# Reading a nanobody interface, one round of mutations at a time

The starting design is a 125-residue nanobody (VHH) that sits against its target mainly through the CDR3 loop. The target is a putative short-chain dehydrogenase/reductase from Mycolicibacterium, or possibly one domain of it. All structures and binding effects here are predicted by computation, not measured in a laboratory.

Target sequence: METDSRSTGSVVIVPNAGTVEGHRAVRALLAAGHRVVATDRHAAALVPLLQDRDADRLLLLAADTTDAEQWRCVLDRAATRFGSVPLPLSA

Starting nanobody: QVQLQESGGGLVQAGGSLRLSCAASGGTVSNYNMGWFRQAPGKEREFVAASSSSGGIIYYADSVRGRFTISRDNAKNTVYLEMNSLKPEDTAVYYCAADESKVFSLDGPEDYDFWGQGTQVTVSS

In silico complex, binder last:
Amino acid sequence: METDSRSTGSVVIVPNAGTVEGHRAVRALLAAGHRVVATDRHAAALVPLLQDRDADRLLLLAADTTDAEQWRCVLDRAATRFGSVPLPLSA
Amino acid sequence: QVQLQESGGGLVQAGGSLRLSCAASGGTVSNYNMGWFRQAPGKEREFVAASSSSGGIIYYADSVRGRFTISRDNAKNTVYLEMNSLKPEDTAVYYCAADESKVFSLDGPEDYDFWGQGTQVTVSS
Repeated sequence: METDSRSTGSVVIVPNAGTVEGHRAVRALLAAGHRVVATDRHAAALVPLLQDRDADRLLLLAADTTDAEQWRCVLDRAATRFGSVPLPLSA
Repeated sequence: QVQLQESGGGLVQAGGSLRLSCAASGGTVSNYNMGWFRQAPGKEREFVAASSSSGGIIYYADSVRGRFTISRDNAKNTVYLEMNSLKPEDTAVYYCAADESKVFSLDGPEDYDFWGQGTQVTVSS
């Protein structure tokens, strides 16, 4: 029996999600059925993504992902919200 | 573990101002991301304003930006929400919430572990 026939996409992290390119990537990944962790060190830059919010599919975190402790917190939050570790989107 | 108590709500006419206070005990507010949420009758609890534990991040829901200001007084272990230019649509129970995370979530209430009991704000037209 396939328990994976549910249409839940993989979890993808989008760093620098507050840029124009980041907004576009987040929206494209959501449209493709992925669950997304969108991060940016500037919280204000993430605010436009609140209109795309769906707690089951999008997590918005203001974080400095170059800081190892903050990166660990991002992964912990993603695991708590989505149950899996996200795949980072290559820059 | 931190406990939160809101105060300062009440009845005010449209265009008026109120300042809400969130007094913390059992924990130090500077260690927490702090948020204000509100819930109108028949609606889901919605985000209003938040301040990161590091102090570098403050953001607001679009509906209140420019009218509300979140601030902290660490000496009093208290967080404030200063509300100006109030509208009838701002009528709700306002809740203070706290989160111990090292990162700052812009998401809804599910990311906050500690909550106050709420204070009623009523804005008459």

Residues are numbered sequentially along each chain, not by an antibody scheme. Mutations are always in the binder.

In CDR3, F104 and L106 form backbone hydrogen bonds with A62 and L60 on a target strand. Their side chains lie against target A43, with L106 also reaching L46, while binder V103 nestles among target A63, Q70 and C73. Binder D99, D107, E110 and D111 form salt bridges to a patch of target arginines: R53, R77 and R81. From CDR2, I57 and Y59 rest on target A43 and V47.

Each round is compared with the working design, which begins as the starting nanobody and changes only when mutations are said to be kept.

## The middle of CDR3 and its neighbors

What happens when CDR3 receives V103L and F104T? Predicted binding is much weaker. V103 fitted against target A63, Q70 and C73, and F104 covered target A43 and A62. The variant cannot be placed reliably, so its contacts are unknown. Leucine may crowd the valine site, or threonine may cover too little nonpolar surface.

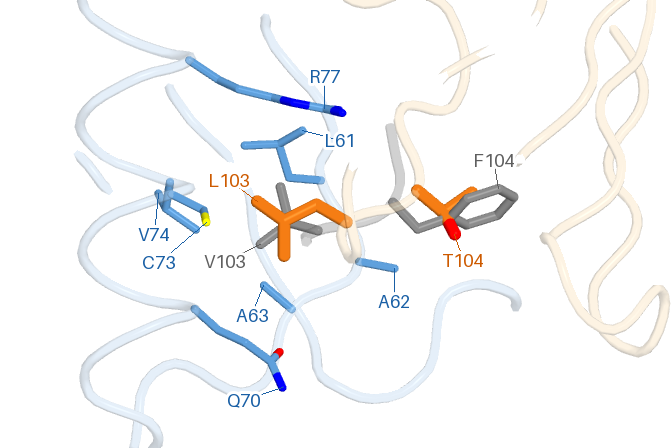
V103L and F104T near target A62, A63, Q70 and C73, with old side chains gray, new ones orange and target residues blue. In every panel, a dashed line is a polar contact in that particular model; a bond that most other predictions lack is treated as absent in the text.

How does V103Y fare together with D107S? The pair is strongly disfavored by the calculation, and no dependable binding geometry emerges. Tyrosine may be too large for the space beside target C73. Serine cannot reproduce the salt bridges from D107 to target R53 and R81, but the two effects cannot be separated.

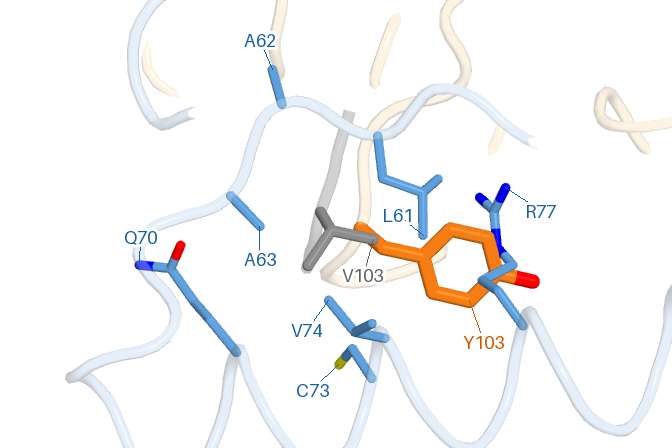
V103Y laid onto the earlier design's pose, near target A63, Q70 and C73.

What follows from Y59S in CDR2 and G108R in CDR3? This variant is a far poorer predicted binder, with an uncertain placement. Serine removes the ring that leaned on target V47. G108 only grazed target R53, and an arginine there would bring positive charge toward an already positive patch, which may be repulsive.

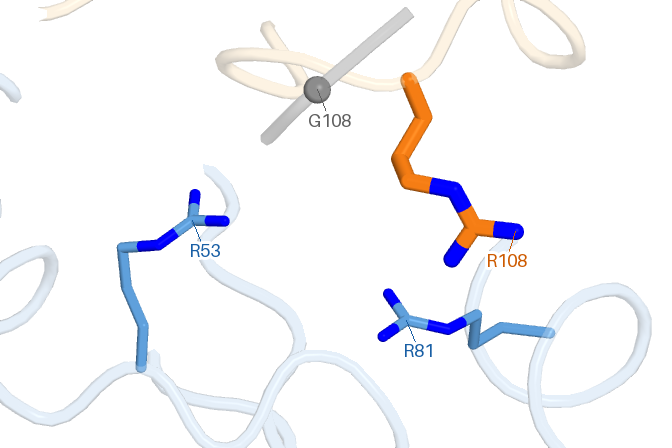
G108R near target R53 and R81.

What is the effect of S101A with F104I? The combination is predicted to impair binding, and the complex is not modelled with confidence. Alanine lacks the hydroxyl through which S101 hydrogen-bonded to target R77. Isoleucine, like threonine, branches close to the backbone and may sit poorly where F104 met target A43 and A62.

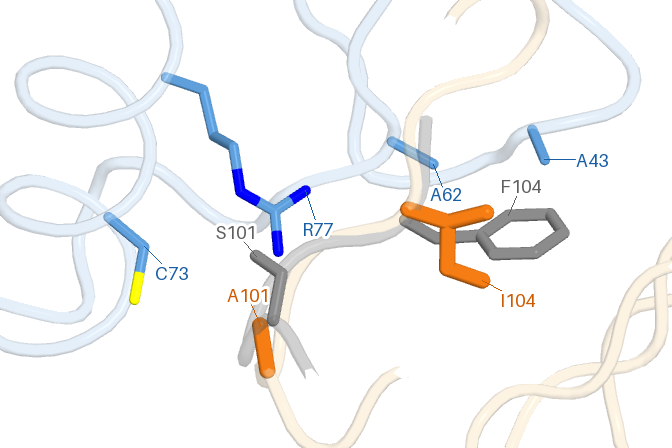
F104I and S101A near target A43, A62, C73 and R77.

## The target strand and the arginine patch

Where do L106D and E110Y take the design? They make it far inferior by the score and leave its position unresolved. L106 lay among target A43, L46 and L60, nonpolar surroundings that would probably not repay an aspartate for shedding water. Tyrosine also removes the charge that paired E110 with target R81.

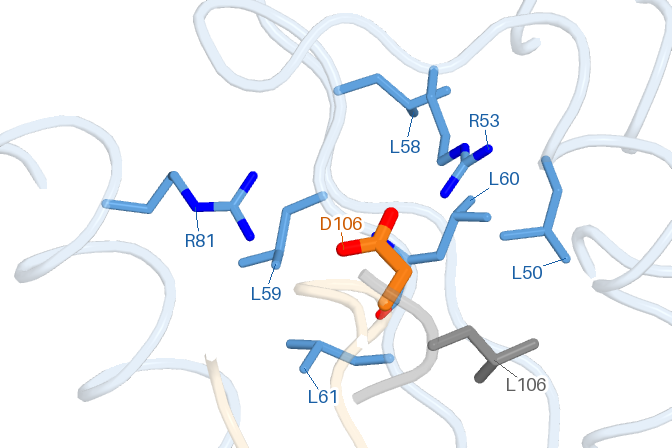
L106D near target L50, R53, L59 and L60.

What comes of combining L106I and D107G? Predicted binding is stronger, and both mutations are kept in the working design. I106 preserves leucine's contacts with target A43, L46 and L60, including the backbone bond to L60. G107 gives up the salt bridges to target R53 and R81, the contact with L59 and a hydrogen bond to the L60 backbone, and merely brushes target L50.

Elsewhere, binder D111 gains a backbone hydrogen bond to target R77. Glycine's flexibility may let the loop settle more comfortably, though neither mutation can take sole credit.

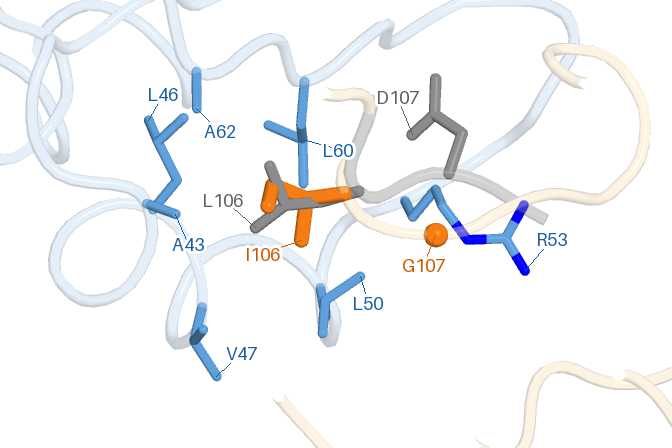
L106I and D107G near target A43, L46, L50, R53 and L60.

How does the working design respond to G56S in CDR2 and E110L in CDR3? It becomes a poorer predicted binder. Position 56 makes no consistent contact with the target as either residue. E110 now forms salt bridges with target R53 and R81, whereas leucine only lies against target A55 and R81. The lost charge pairing is the likelier cause.

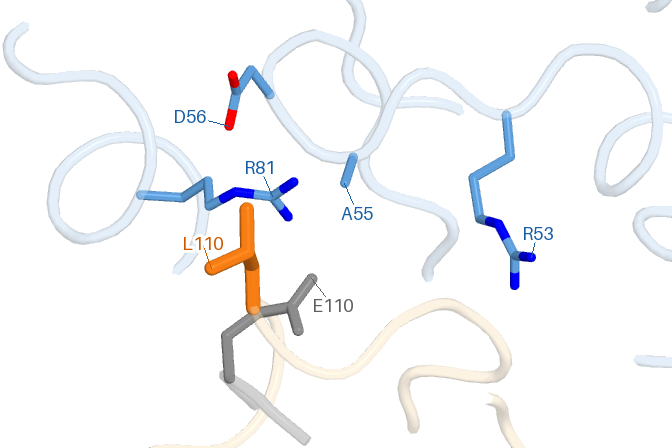
E110L near target R53, A55 and R81.

What if E110L is paired with D111G? Predicted binding is far weaker, and the model finds no trustworthy arrangement. E110 paired with target R53 and R81, and D111 with target R77 and R81. Removing both acids at once may leave this part of the loop without a charge to hold it to the arginines.

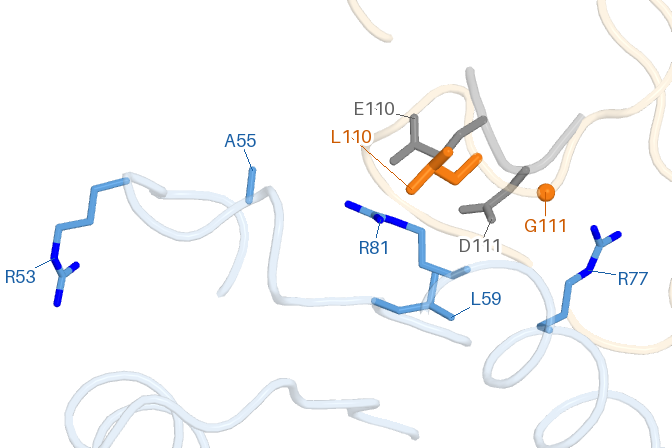
E110L and D111G near target R53, R77 and R81.

What do I106P and G108L do? They are predicted to impair binding severely, with no reliable complex to inspect. Proline has no backbone NH, so it could disrupt the pairing between I106 and target L60. Leucine also adds bulk near target R53, where G108 may have helped the loop turn.

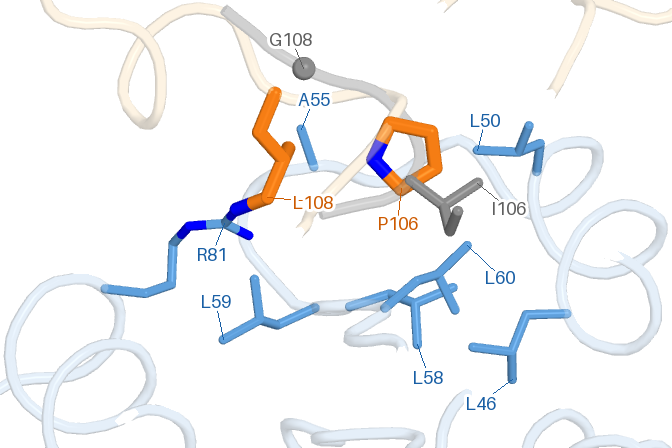
I106P and G108L near target L46, L50, L60 and R81.

## Along CDR3, between target A62 and R81

How do F104L and G108S compare with the working design? Predicted binding is essentially unchanged, and neither is kept. L104 retains the backbone bond to target A62 but loses the ring's packing against it. S108 trades a faint contact with target R53 for a hydrogen bond to target R81. The effects may be small or may cancel, but the ring appears dispensable.

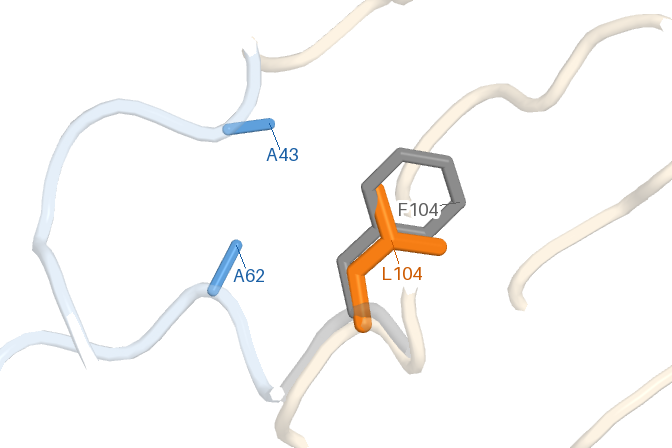
F104L near target A43 and A62.

What is the result of G108A plus D111E? The variant is inferior by the score. A108 only skims target R53 and R81. E111 keeps aspartate's salt bridges to target R77 and R81 and its backbone bond to R77, and adds contact with target L59. These contacts do not explain the decline.

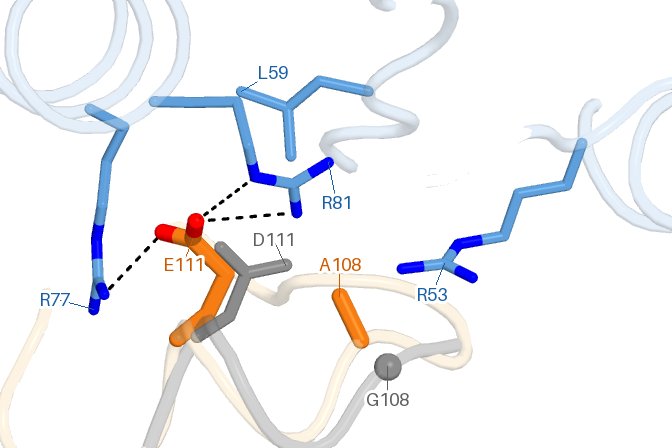
D111E and G108A near target R53, L59, R77 and R81.

How are S105V and D111W received? The calculation strongly disfavors them and cannot settle on a binding position. S105 made only glancing contact with target L60, L61 and R77. Valine adds a branch beside that strand, while tryptophan replaces an acid facing target R77 and R81 with a large ring system. Either could crowd the interface.

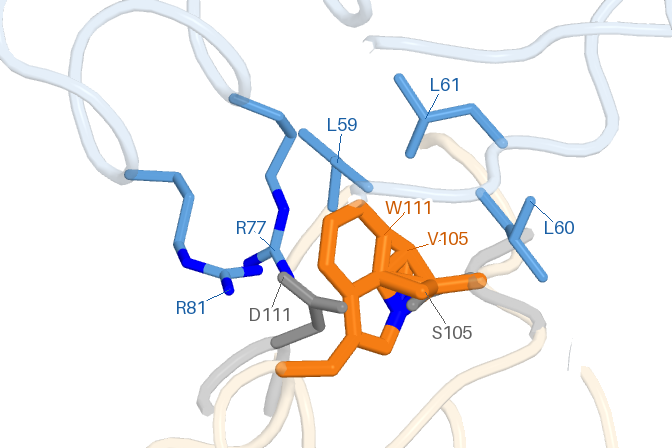
D111W and S105V near target L59, L60, L61, R77 and R81.

What about V103S with I106L? Predicted binding is much weaker, and the placement is doubtful. Leucine at 106 met target A43, L46 and L60 in the starting design, just as isoleucine does. Suspicion therefore falls more on serine, a small, polar substitute for the valine against target A63, Q70 and C73.

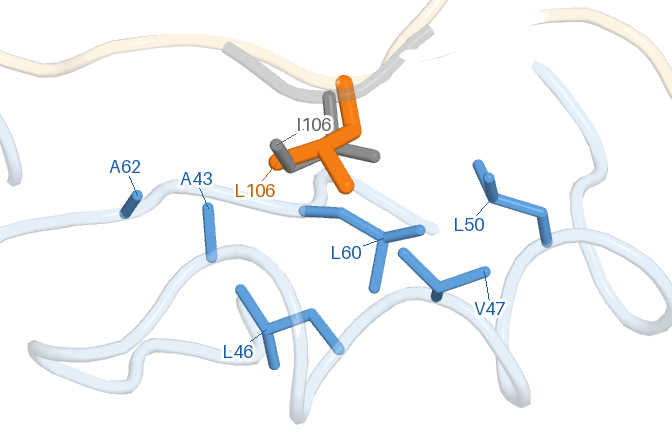
I106L near target A43, L46, V47 and L60.

What happens when F104L is joined by D111G? The result is a far better predicted binder, and both mutations are kept in the working design. L104 holds the backbone bond to target A62 without the ring's packing. G111 barely reaches target R77, giving up aspartate's backbone bond to it and its salt bridges with R77 and R81. The salt bridges from binder D99 to target R77 and from binder E110 to target R53 also disappear.

In exchange, binder K102 meets target Q70, I106 reaches target V47, and E110 lies along target R77. Smaller residues may allow the loop to reseat. F104L was neutral alongside G108S, which points toward D111G, but D111G fared badly alongside E110L. Its value probably depends on its neighbors, perhaps on E110 remaining acidic.

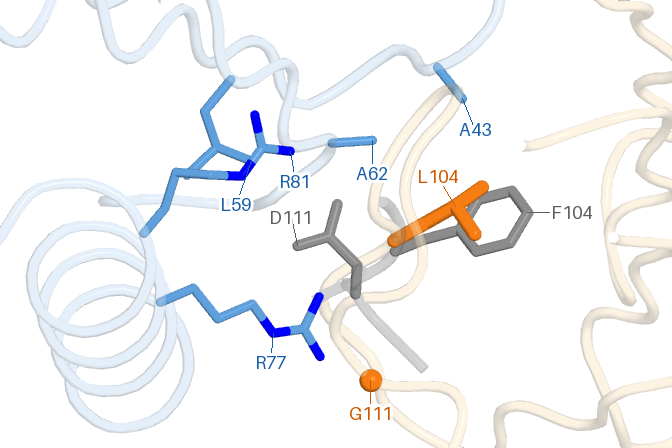
F104L and D111G near target A43, A62, R77 and R81.

## The target helices and the strand beside them

What do S101W and K102L bring to CDR3? They are predicted to impair binding greatly. W101 replaces a hydrogen bond to target R77 with packing along target C73, D76, R77 and T80. L102 touches target E69 and C73 as well as lysine's partner, Q70.

Other contacts shift too. Binder I106 exchanges target V47 for A62, V103 loses its packing with target R77, and E110 moves from R77 toward target A55 and R81. The added bulk may displace the loop, so touching more of the target need not help.

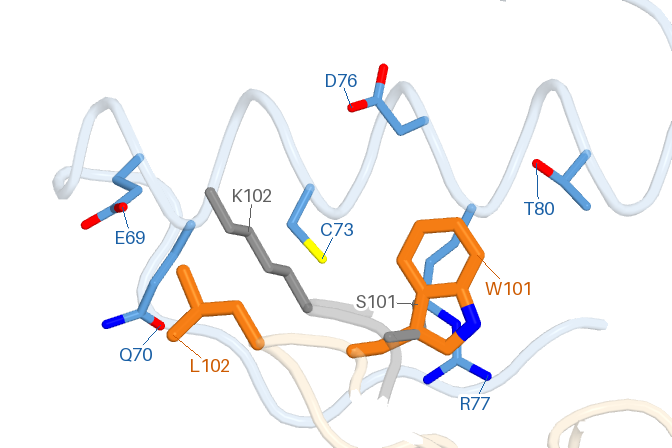
S101W and K102L, with the old binder laid onto the new pose, near target E69, Q70, C73, D76, R77 and T80.

How does the design fare with Y59S and L104M? It is far inferior by the score. Y59 covered target V47 and L50, whereas serine scarcely reaches V47. M104 keeps the same backbone bond to target A62 as leucine. The visible loss is in CDR2, suggesting that the tyrosine's cover of this nonpolar helix face matters.

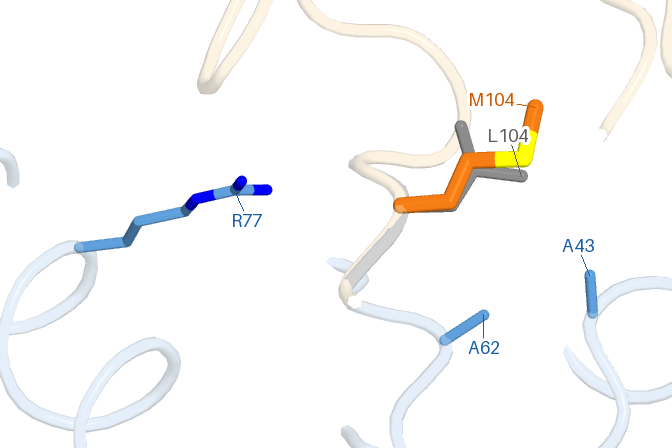
L104M near target A43, A62 and R77.

What is the outcome of I106W with G107L? This is a much poorer predicted binder, with no dependable docking arrangement. I106 fitted among target L46, V47, L50 and L60, and G107 passed lightly by target L50 and R53. Both replacements are hydrophobic, but they probably need more room than the site offers.

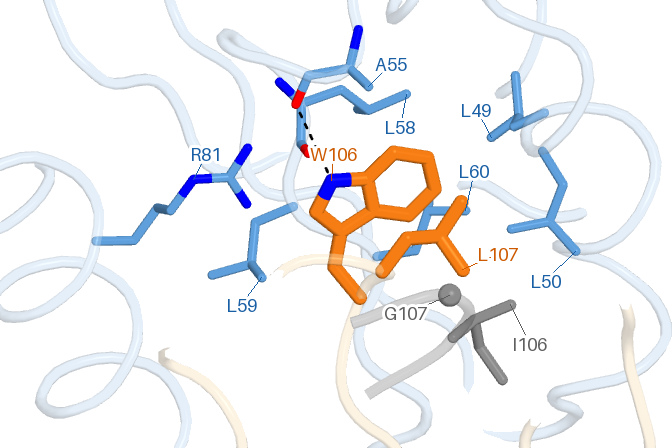
I106W and G107L near target L50, L59, L60 and R81.

Where does I106L lead when paired with G111F? Predicted binding is far weaker. L106 keeps target L46, V47 and the backbone bond to L60, but loses L50. F111 presses against target L59, R77 and T80, where glycine hardly touched R77. Binder D99 regains its salt bridge to target R77, while S101 loses its hydrogen bond and V103 and E110 lose their packing with that arginine. The ring may disturb the arrangement around R77, though leucine could contribute.

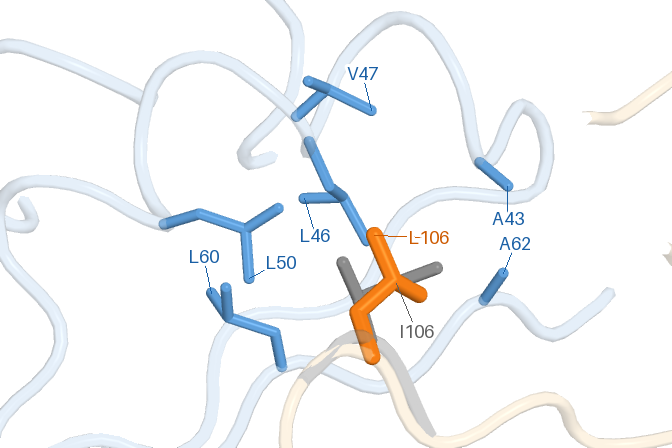
I106L near target L46, V47, L50 and L60.

What results from V103D and L104M? The pair is heavily disfavored by the calculation, and its placement is uncertain. V103 was surrounded by target L61, A63, Q70, C73 and R77, and L104 bonded to the backbone of target A62. Methionine preserved that bond in an earlier round, so burying a charge at 103 is the more plausible disruption.

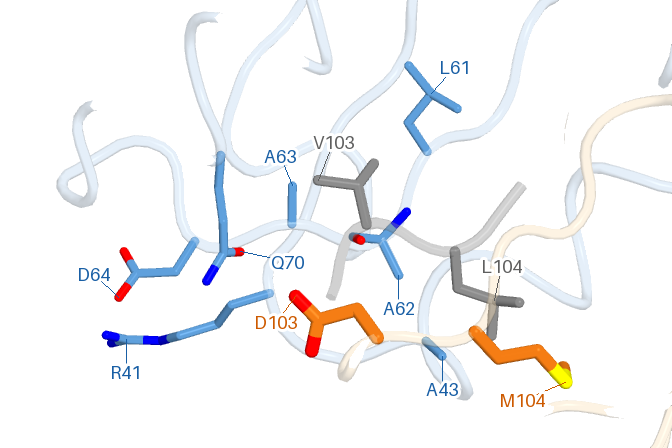
V103D and L104M laid onto the earlier design's pose, near target L61, A62, A63 and Q70.

## The whole interface

The best design carries F104L, L106I, D107G and D111G. Its predicted binding is far stronger than that of the start, and its interface is modelled with confidence.

Final nanobody: QVQLQESGGGLVQAGGSLRLSCAASGGTVSNYNMGWFRQAPGKEREFVAASSSSGGIIYYADSVRGRFTISRDNAKNTVYLEMNSLKPEDTAVYYCAADESKVLSIGGPEGYDFWGQGTQVTVSS

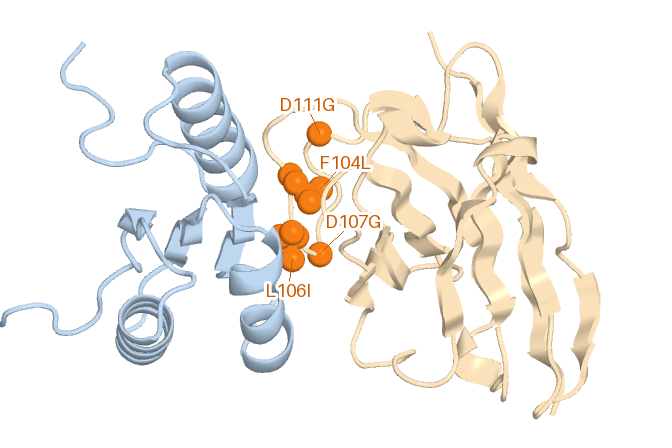
The final complex, with the target pale blue, the binder pale orange and side chains that differ from the start as orange spheres.

The predictions favor a CDR3 that pairs its backbone with the target strand, from binder 104 to target A62 and from binder 106 to target L60. Moderate hydrophobic side chains suit this stretch: valine at 103 beside target L61, A63 and C73, leucine at 104, and isoleucine at 106 against target L46, V47, L50 and L60. Binder Y59 covers target V47 and L50, with I57 on target A44 and framework D62 against target Q51.

At the arginine patch, the calculation favors S101 hydrogen-bonding to target R77 and an acidic E110 paired with target R81. Glycine suits 107 and 111 in this setting, even at the cost of salt bridges.

Because mutations came in pairs, individual preferences remain inferences. The predictions argue against acids at 103 or 106, proline at 106, shrinking Y59, removing the charge of E110, and bulky residues at 101, 103, 106, 107, 108 or 111.